Designing a minibinder against the copper chaperone PCu(A)C

The target was the copper chaperone PCu(A)C from Pelistega ratti, possibly a single domain of it, and the binder was a 64-residue, three-helix protein.

Target sequence: MAIAQPALAHSGHDHSGQAAHHHTSHHSASHKESAVKLEVSNCWGRLNNEQHPSALYVNFKNTEDIPAYVVGIKSSHFEKTVLHESYEEDGMMGMRHVPEVEIPAKGAVEFKPGGYHYMLYKPSNVKQGDKIPFTFLLSNGHELSAECVMKSPKSRSFND

Starting binder: MVDFSKFSEEQLYDVIIYFFVIGNQEIYERSINILEEAEPKTREEAFKEVRKVIQDYAEERRKQ

Predicted complex (target, then binder):
């Protein structure tokens, strides 16, 4: 994967220019082309409390012929969010931050307990049963919105 | 194989949150309740108990 930097040829840039910024959060530009449309469904969270993080799960479906990459989310109801993957390796169990998750071309990925999830910290103005909006961030700078139901910590899936 | 008795408090909290995220609410709540119900002078004993809860889980999982 290349960063198209070199003053190469398209300068203009289209800006007129070209991306001096690739070393910033825009790293998402490291992908040649990535999809801008994803279907977002079955978004649900397990709402904990002020002292302990909550978790959010969601399905992404990519109907385009190129991959998409999800990187993060945001909501006015949580101060901090982090994209994580759960793991159990060599008897060790835990979570790790991941910078992005690929949603394959014409494919789908389900974020679920035991897999990928978004950690959510410090909730405000949200209670169990509430449907609240989240903004899902793609590596290419595009954003998607969906409402997610915030459920009991005892919930194990979207439909329970 | 992994010896949770050597985990720091911070490492232990990370494992406790893992149980929340994977949906093992029983172990998550048991662990959190042990820590939150501990008095300051019994805090070290509470962490030892939580380490044992996690160790027992890891051993059971290995048998399956």

The site combined strand residues, including the target's R46, Y57, E88, M93, M95, H117 and M119, with loops carrying N48, H52, G91, G114 and P153. All structures and binding effects described here were computed, not measured. Each variant was built on the best design so far, called the baseline, and compared with it. Mutations always refer to the binder.

1. Our calculations indicated that Y18W with Q25Y favored complex formation. In helix 1, Y18 had rested against the target's S86, M93, G94 and M95. Tryptophan kept M93 and G94, reached E88, and hydrogen-bonded to the backbone at Y87 and G94. In helix 2, Y25 gave up glutamine's hydrogen bond to target R46 but lay against both P153 and K154. Either ring may have improved the fit, and both were carried into the new baseline.

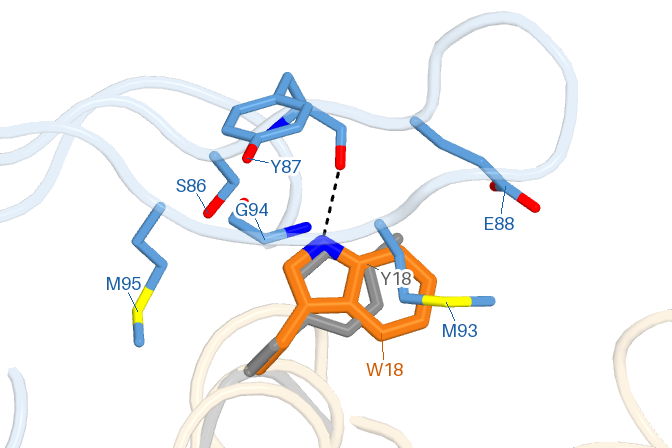
Y18W beside target S86, Y87, E88, M93, G94 and M95, with the old side chain in gray, the new one in orange and target residues in blue. Throughout, dashed lines are the polar contacts of just the one model drawn; the text goes by what most predictions agree on, which may be fewer bonds.

2. F20E with E36Q pushed predicted binding sharply downward. F20 in helix 1 had nestled among the target's R46, N48, S54 and P153, with a backbone hydrogen bond to R46, while E36 in helix 2 had hydrogen-bonded to H52. The variant could not be placed reliably on the target, so its contacts were unknown. Replacing a well-enclosed ring with a charge was a plausible cause, although E36Q may have contributed.

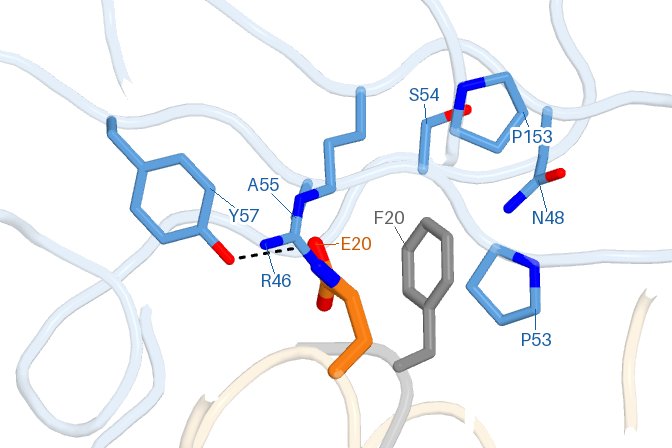
F20E with target R46, N48, P53, S54 and P153.

3. For W18T with I32Q, the computed result was much weaker binding. Threonine still touched the target's M93, G94 and M95 but lost E88 and both hydrogen bonds to the backbone. The binder's V2, F4 and F7 also lost contacts along target residues 91 to 93. Position 32 in helix 2 met target H52 before and after, so suspicion fell mainly on threonine, probably too short to replace the indole.

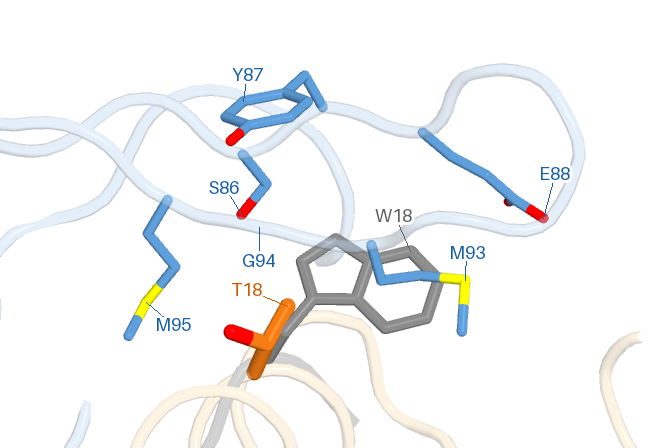
W18T with target Y87, E88, M93, G94 and M95.

4. E36N with Y57F rendered the binder less sticky toward the target in the model. The shorter, uncharged N36 lost the hydrogen bond to target H52, although the binder's Y28 gained one. In helix 3, F57 lay on target M93 as tyrosine had. The loss at position 36 was the more visible explanation, but removal of the tyrosine hydroxyl could also have mattered.

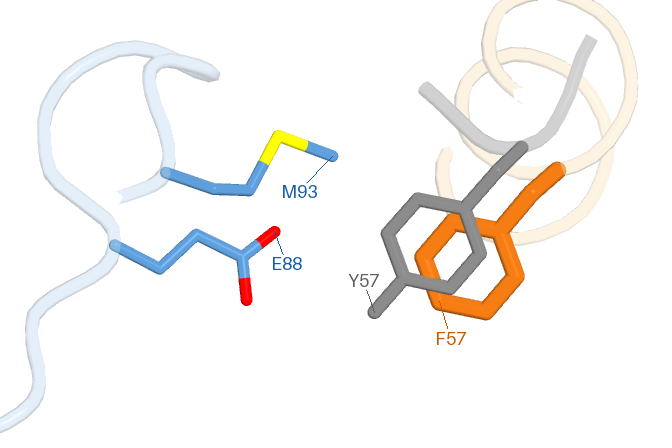
The binder's Y57F with target E88 and M93.

5. Predicted binding after V15I and I22V improved. Both helix 1 positions kept their partners, target M93 for residue 15 and G114 for residue 22. The new contacts arose elsewhere, as the binder's Y57 settled against target E88 and hydrogen-bonded to it. Adding one carbon and removing another may have adjusted how the helices sat. Both mutations joined the baseline.

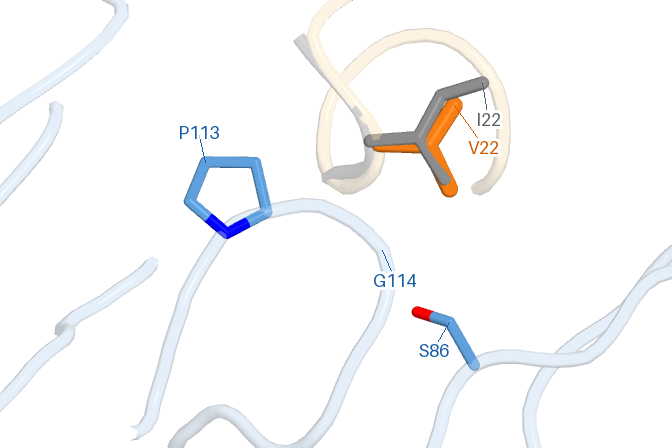
I22V with target S86, P113 and G114.

6. The calculations indicated that T42S with A58S was roughly neutral toward complex formation. Loop position 42 had no lasting contact with the target in either form. In helix 3, A58 had only grazed target G91, whereas serine hydrogen-bonded to its backbone. Such a peripheral bond may merely replace one to water, and the baseline stood.

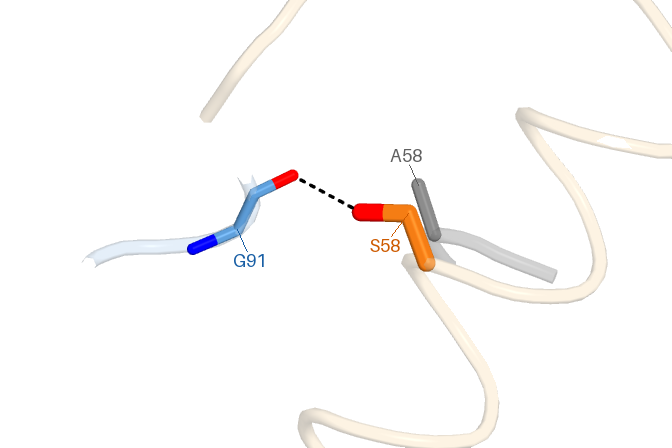
A58S with target G91.

7. K48A with R62L left predicted binding essentially where it was. Neither original helix 3 residue had engaged the target consistently. A48 stayed clear of it, while L62 came to rest on target G91. Glycine offers leucine little surface to bury, which may explain why this contact brought no evident gain. Neither mutation was kept.

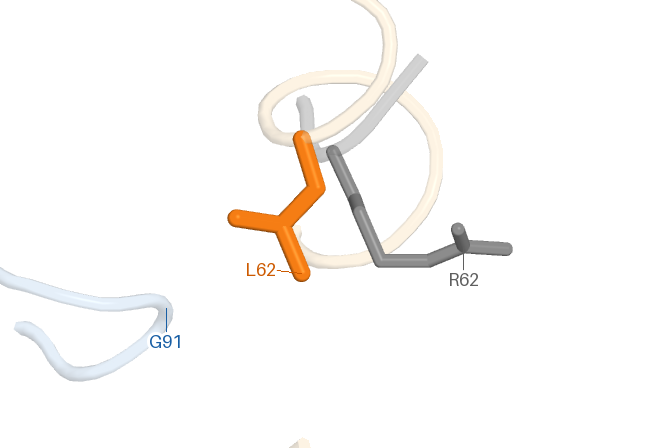
R62L with target G91.

8. For D14R with A58S, the computed binding was about unaltered. Helix 1 position 14 only brushed target M95 with either charge, suggesting little electrostatic preference there. S58 stayed at the fringe of target G91, this time without the hydrogen bond, so that bond appeared unreliable. The baseline was retained.

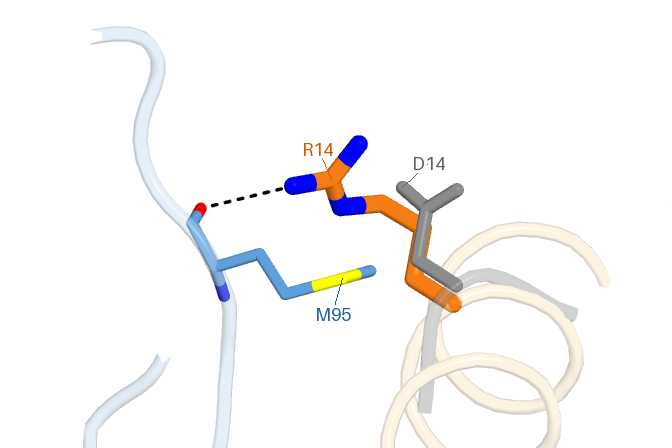
D14R with target M95.

9. I15Y with A58Q made the modelled binder far less sticky. Y15 kept contact with target M93 and hydrogen-bonded to its backbone, while Q58 reached M93 and bonded to the backbone of G91. However, the binder's F4 lost M93, W18 lost E88, and Y57 lost its hydrogen bond to E88. The two larger side chains probably crowded the space around that methionine, displacing more than they added.

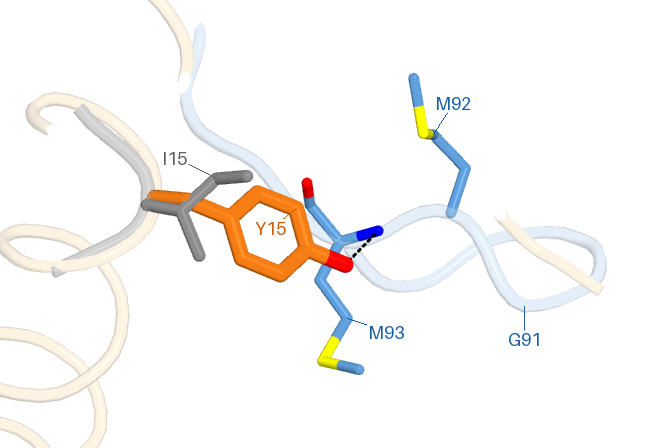
I15Y with target G91, M92 and M93.

10. Predicted binding after F4Y and E36M deteriorated. In the N-terminal loop, Y4 stayed on target M93 and added a hydrogen bond to the backbone of G91. M36 lost glutamate's hydrogen bond to target H52, and a new contact there from the binder's Y13 evidently did not compensate. This fitted a preference for glutamate at 36, though a cost from the hydroxyl at 4 remained possible.

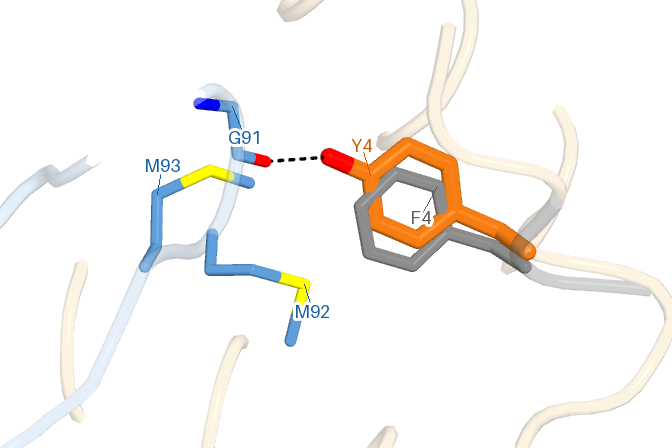
F4Y with target G91, M92 and M93.

11. Our calculations indicated that I17V with Y57R disfavored complex formation. In helix 1, V17 kept isoleucine's contacts with the target's P53, M95 and M119. R57 lost both the packing on target M93 and E88 and the hydrogen bond to E88, forming no steady salt bridge despite the opposite charge. The missing ring seemed the likelier cause, although valine may also have filled its space less well.

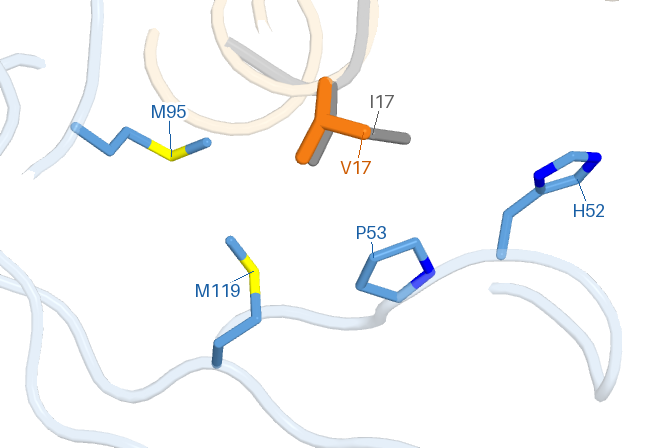
I17V with target H52, P53, M95 and M119.

12. V21N with V22A pushed predicted binding downward. V21 in helix 1 had packed against the target's M95, H117 and M119, with a backbone hydrogen bond to target Y57. Asparagine gained hydrogen bonds to H117 and, through its backbone, to G114, but lost M119 and the Y57 bond. A22 only skimmed target P113 and G114. The new polar contacts apparently did not repay the lost nonpolar packing.

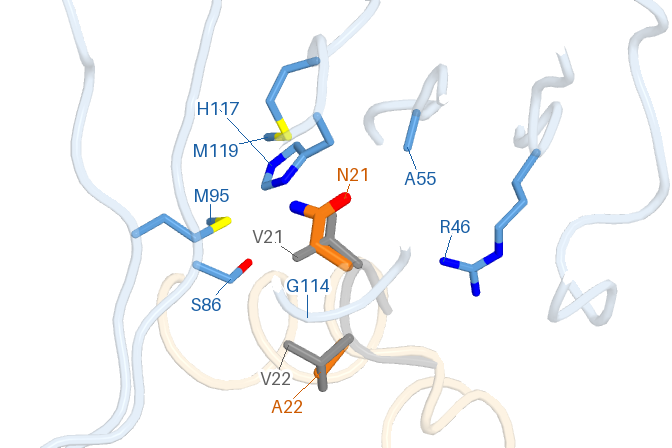
V21N and V22A with target M95, G114, H117 and M119.

13. For F7E with D14E, the computed result was weaker binding. F7 in the N-terminal loop had covered target M92, which glutamate hardly reached. The binder's F4 picked up M92, while its Y57 lost packing on E88. Position 14 remained marginal to target M95 and had already tolerated arginine, so losing the ring against methionine was the more plausible cause.

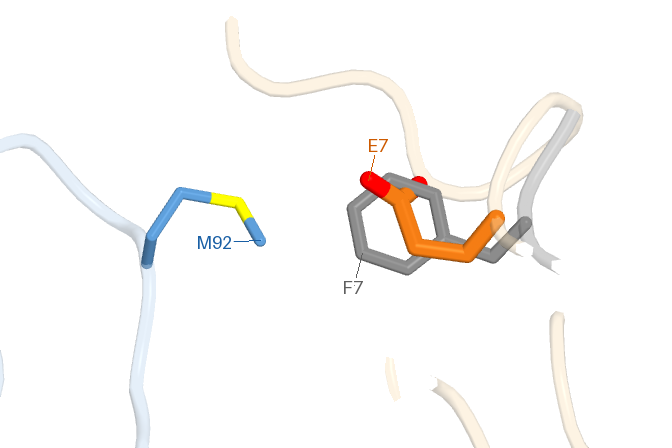
F7E with target M92.

14. I17A with F20W left the binder less sticky in the model. Alanine retreated to the edge of the target's P53, M95 and M119. W20 kept the backbone bond to R46, exchanged N48 for P53 and A55, and hydrogen-bonded to the backbone of P153. Nearby, the binder's V21 switched its backbone bond from target Y57 to R46, V22 lost G114, and Y25 lost P153. A gap at 17, extra bulk at 20, or both may have shifted the helix.

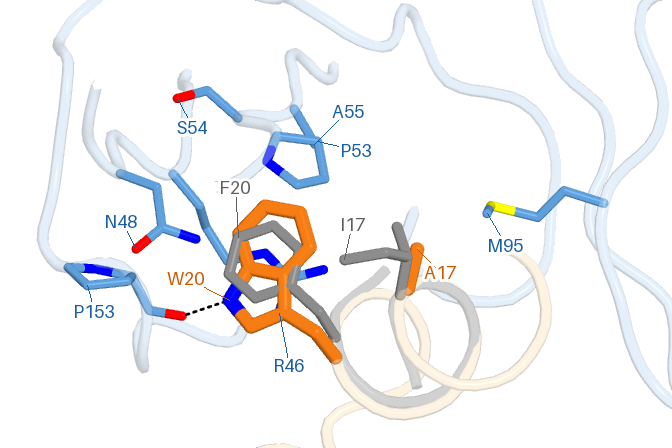
F20W and I17A with target R46, N48, P53, S54, A55, M95 and P153.

15. Predicted binding after V22I and S31L remained comparable. The restored isoleucine met target G114 as valine had, and helix 2 position 31 stayed off the target, though the binder's Y57 lost its packing on E88. This hinted that V15I had mattered more than I22V in variant 5, but S31L prevented a clean comparison. The baseline stayed.

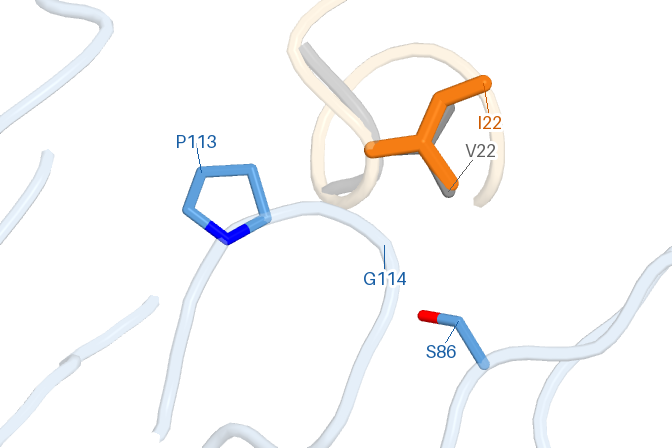
V22I with target S86, P113 and G114.

16. The calculations indicated that F4Y with V22Y strongly disfavored complex formation. Y4 again lay on target M93 and bonded to the backbone of G91, and Y22 still touched G114. The binder's Y57, however, lost both its hydrogen bond and its packing with target E88. A bulky ring against the glycine loop may have tilted the binder, although F4Y had now appeared in two unfavorable variants and could share the blame.

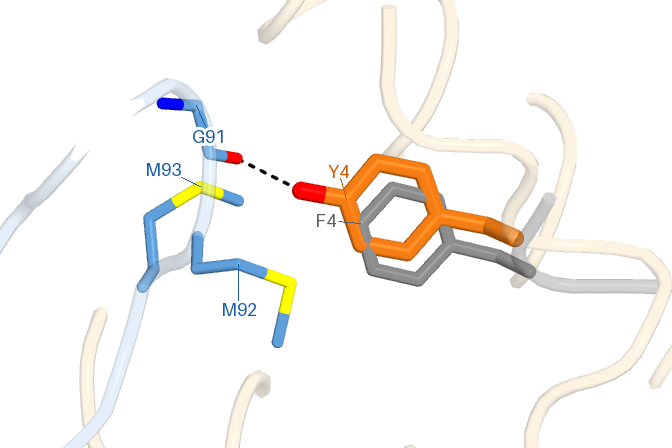
F4Y with target G91, M92 and M93.

The best design overall was variant 5, carrying V15I, Y18W, I22V and Q25Y. It was predicted to bind far better than the starting design, and its interface was modelled with confidence.

Final binder: MVDFSKFSEEQLYDIIIWFFVVGNYEIYERSINILEEAEPKTREEAFKEVRKVIQDYAEERRKQ

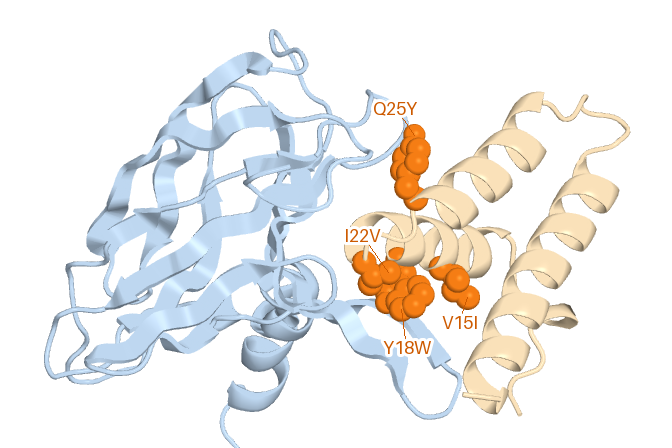
The final complex, with the target in pale blue, the binder in pale orange and side chains that differ from the start as orange spheres.

Overall, the predictions favored nonpolar side chains of well-matched size over the target's methionines, though paired mutations made each preference an inference. Helix 1 carried the interface. It did best with tryptophan at 18, bonding to the target's Y87 and G94 backbone, and phenylalanine at 20, between R46 and P153. It also favored isoleucine at 15 against M93, isoleucine at 17 and valine at 21 against M95 and M119, and valine or isoleucine at 22 against G114.

Around that core, the favored binder had F4 and F7 on the target's M93 and M92, Y25 on P153 and K154, E36 bonded to H52, and Y57 bridging M93 and E88. Its Y28 hydrogen bond to target N48 and R61 salt bridge to E88 were present but never tested by mutation.

The predictions argued against charged or small polar replacements at binder positions 7, 18, 20, 21 and 57, alanine at 17 or 22, tyrosine at 4, 15 or 22, tryptophan at 20, and replacing E36. Peripheral changes at 14, 31, 42, 48 and 62, or serine at 58, offered little. New hydrogen bonds brought no predicted benefit when they came at the expense of existing packing.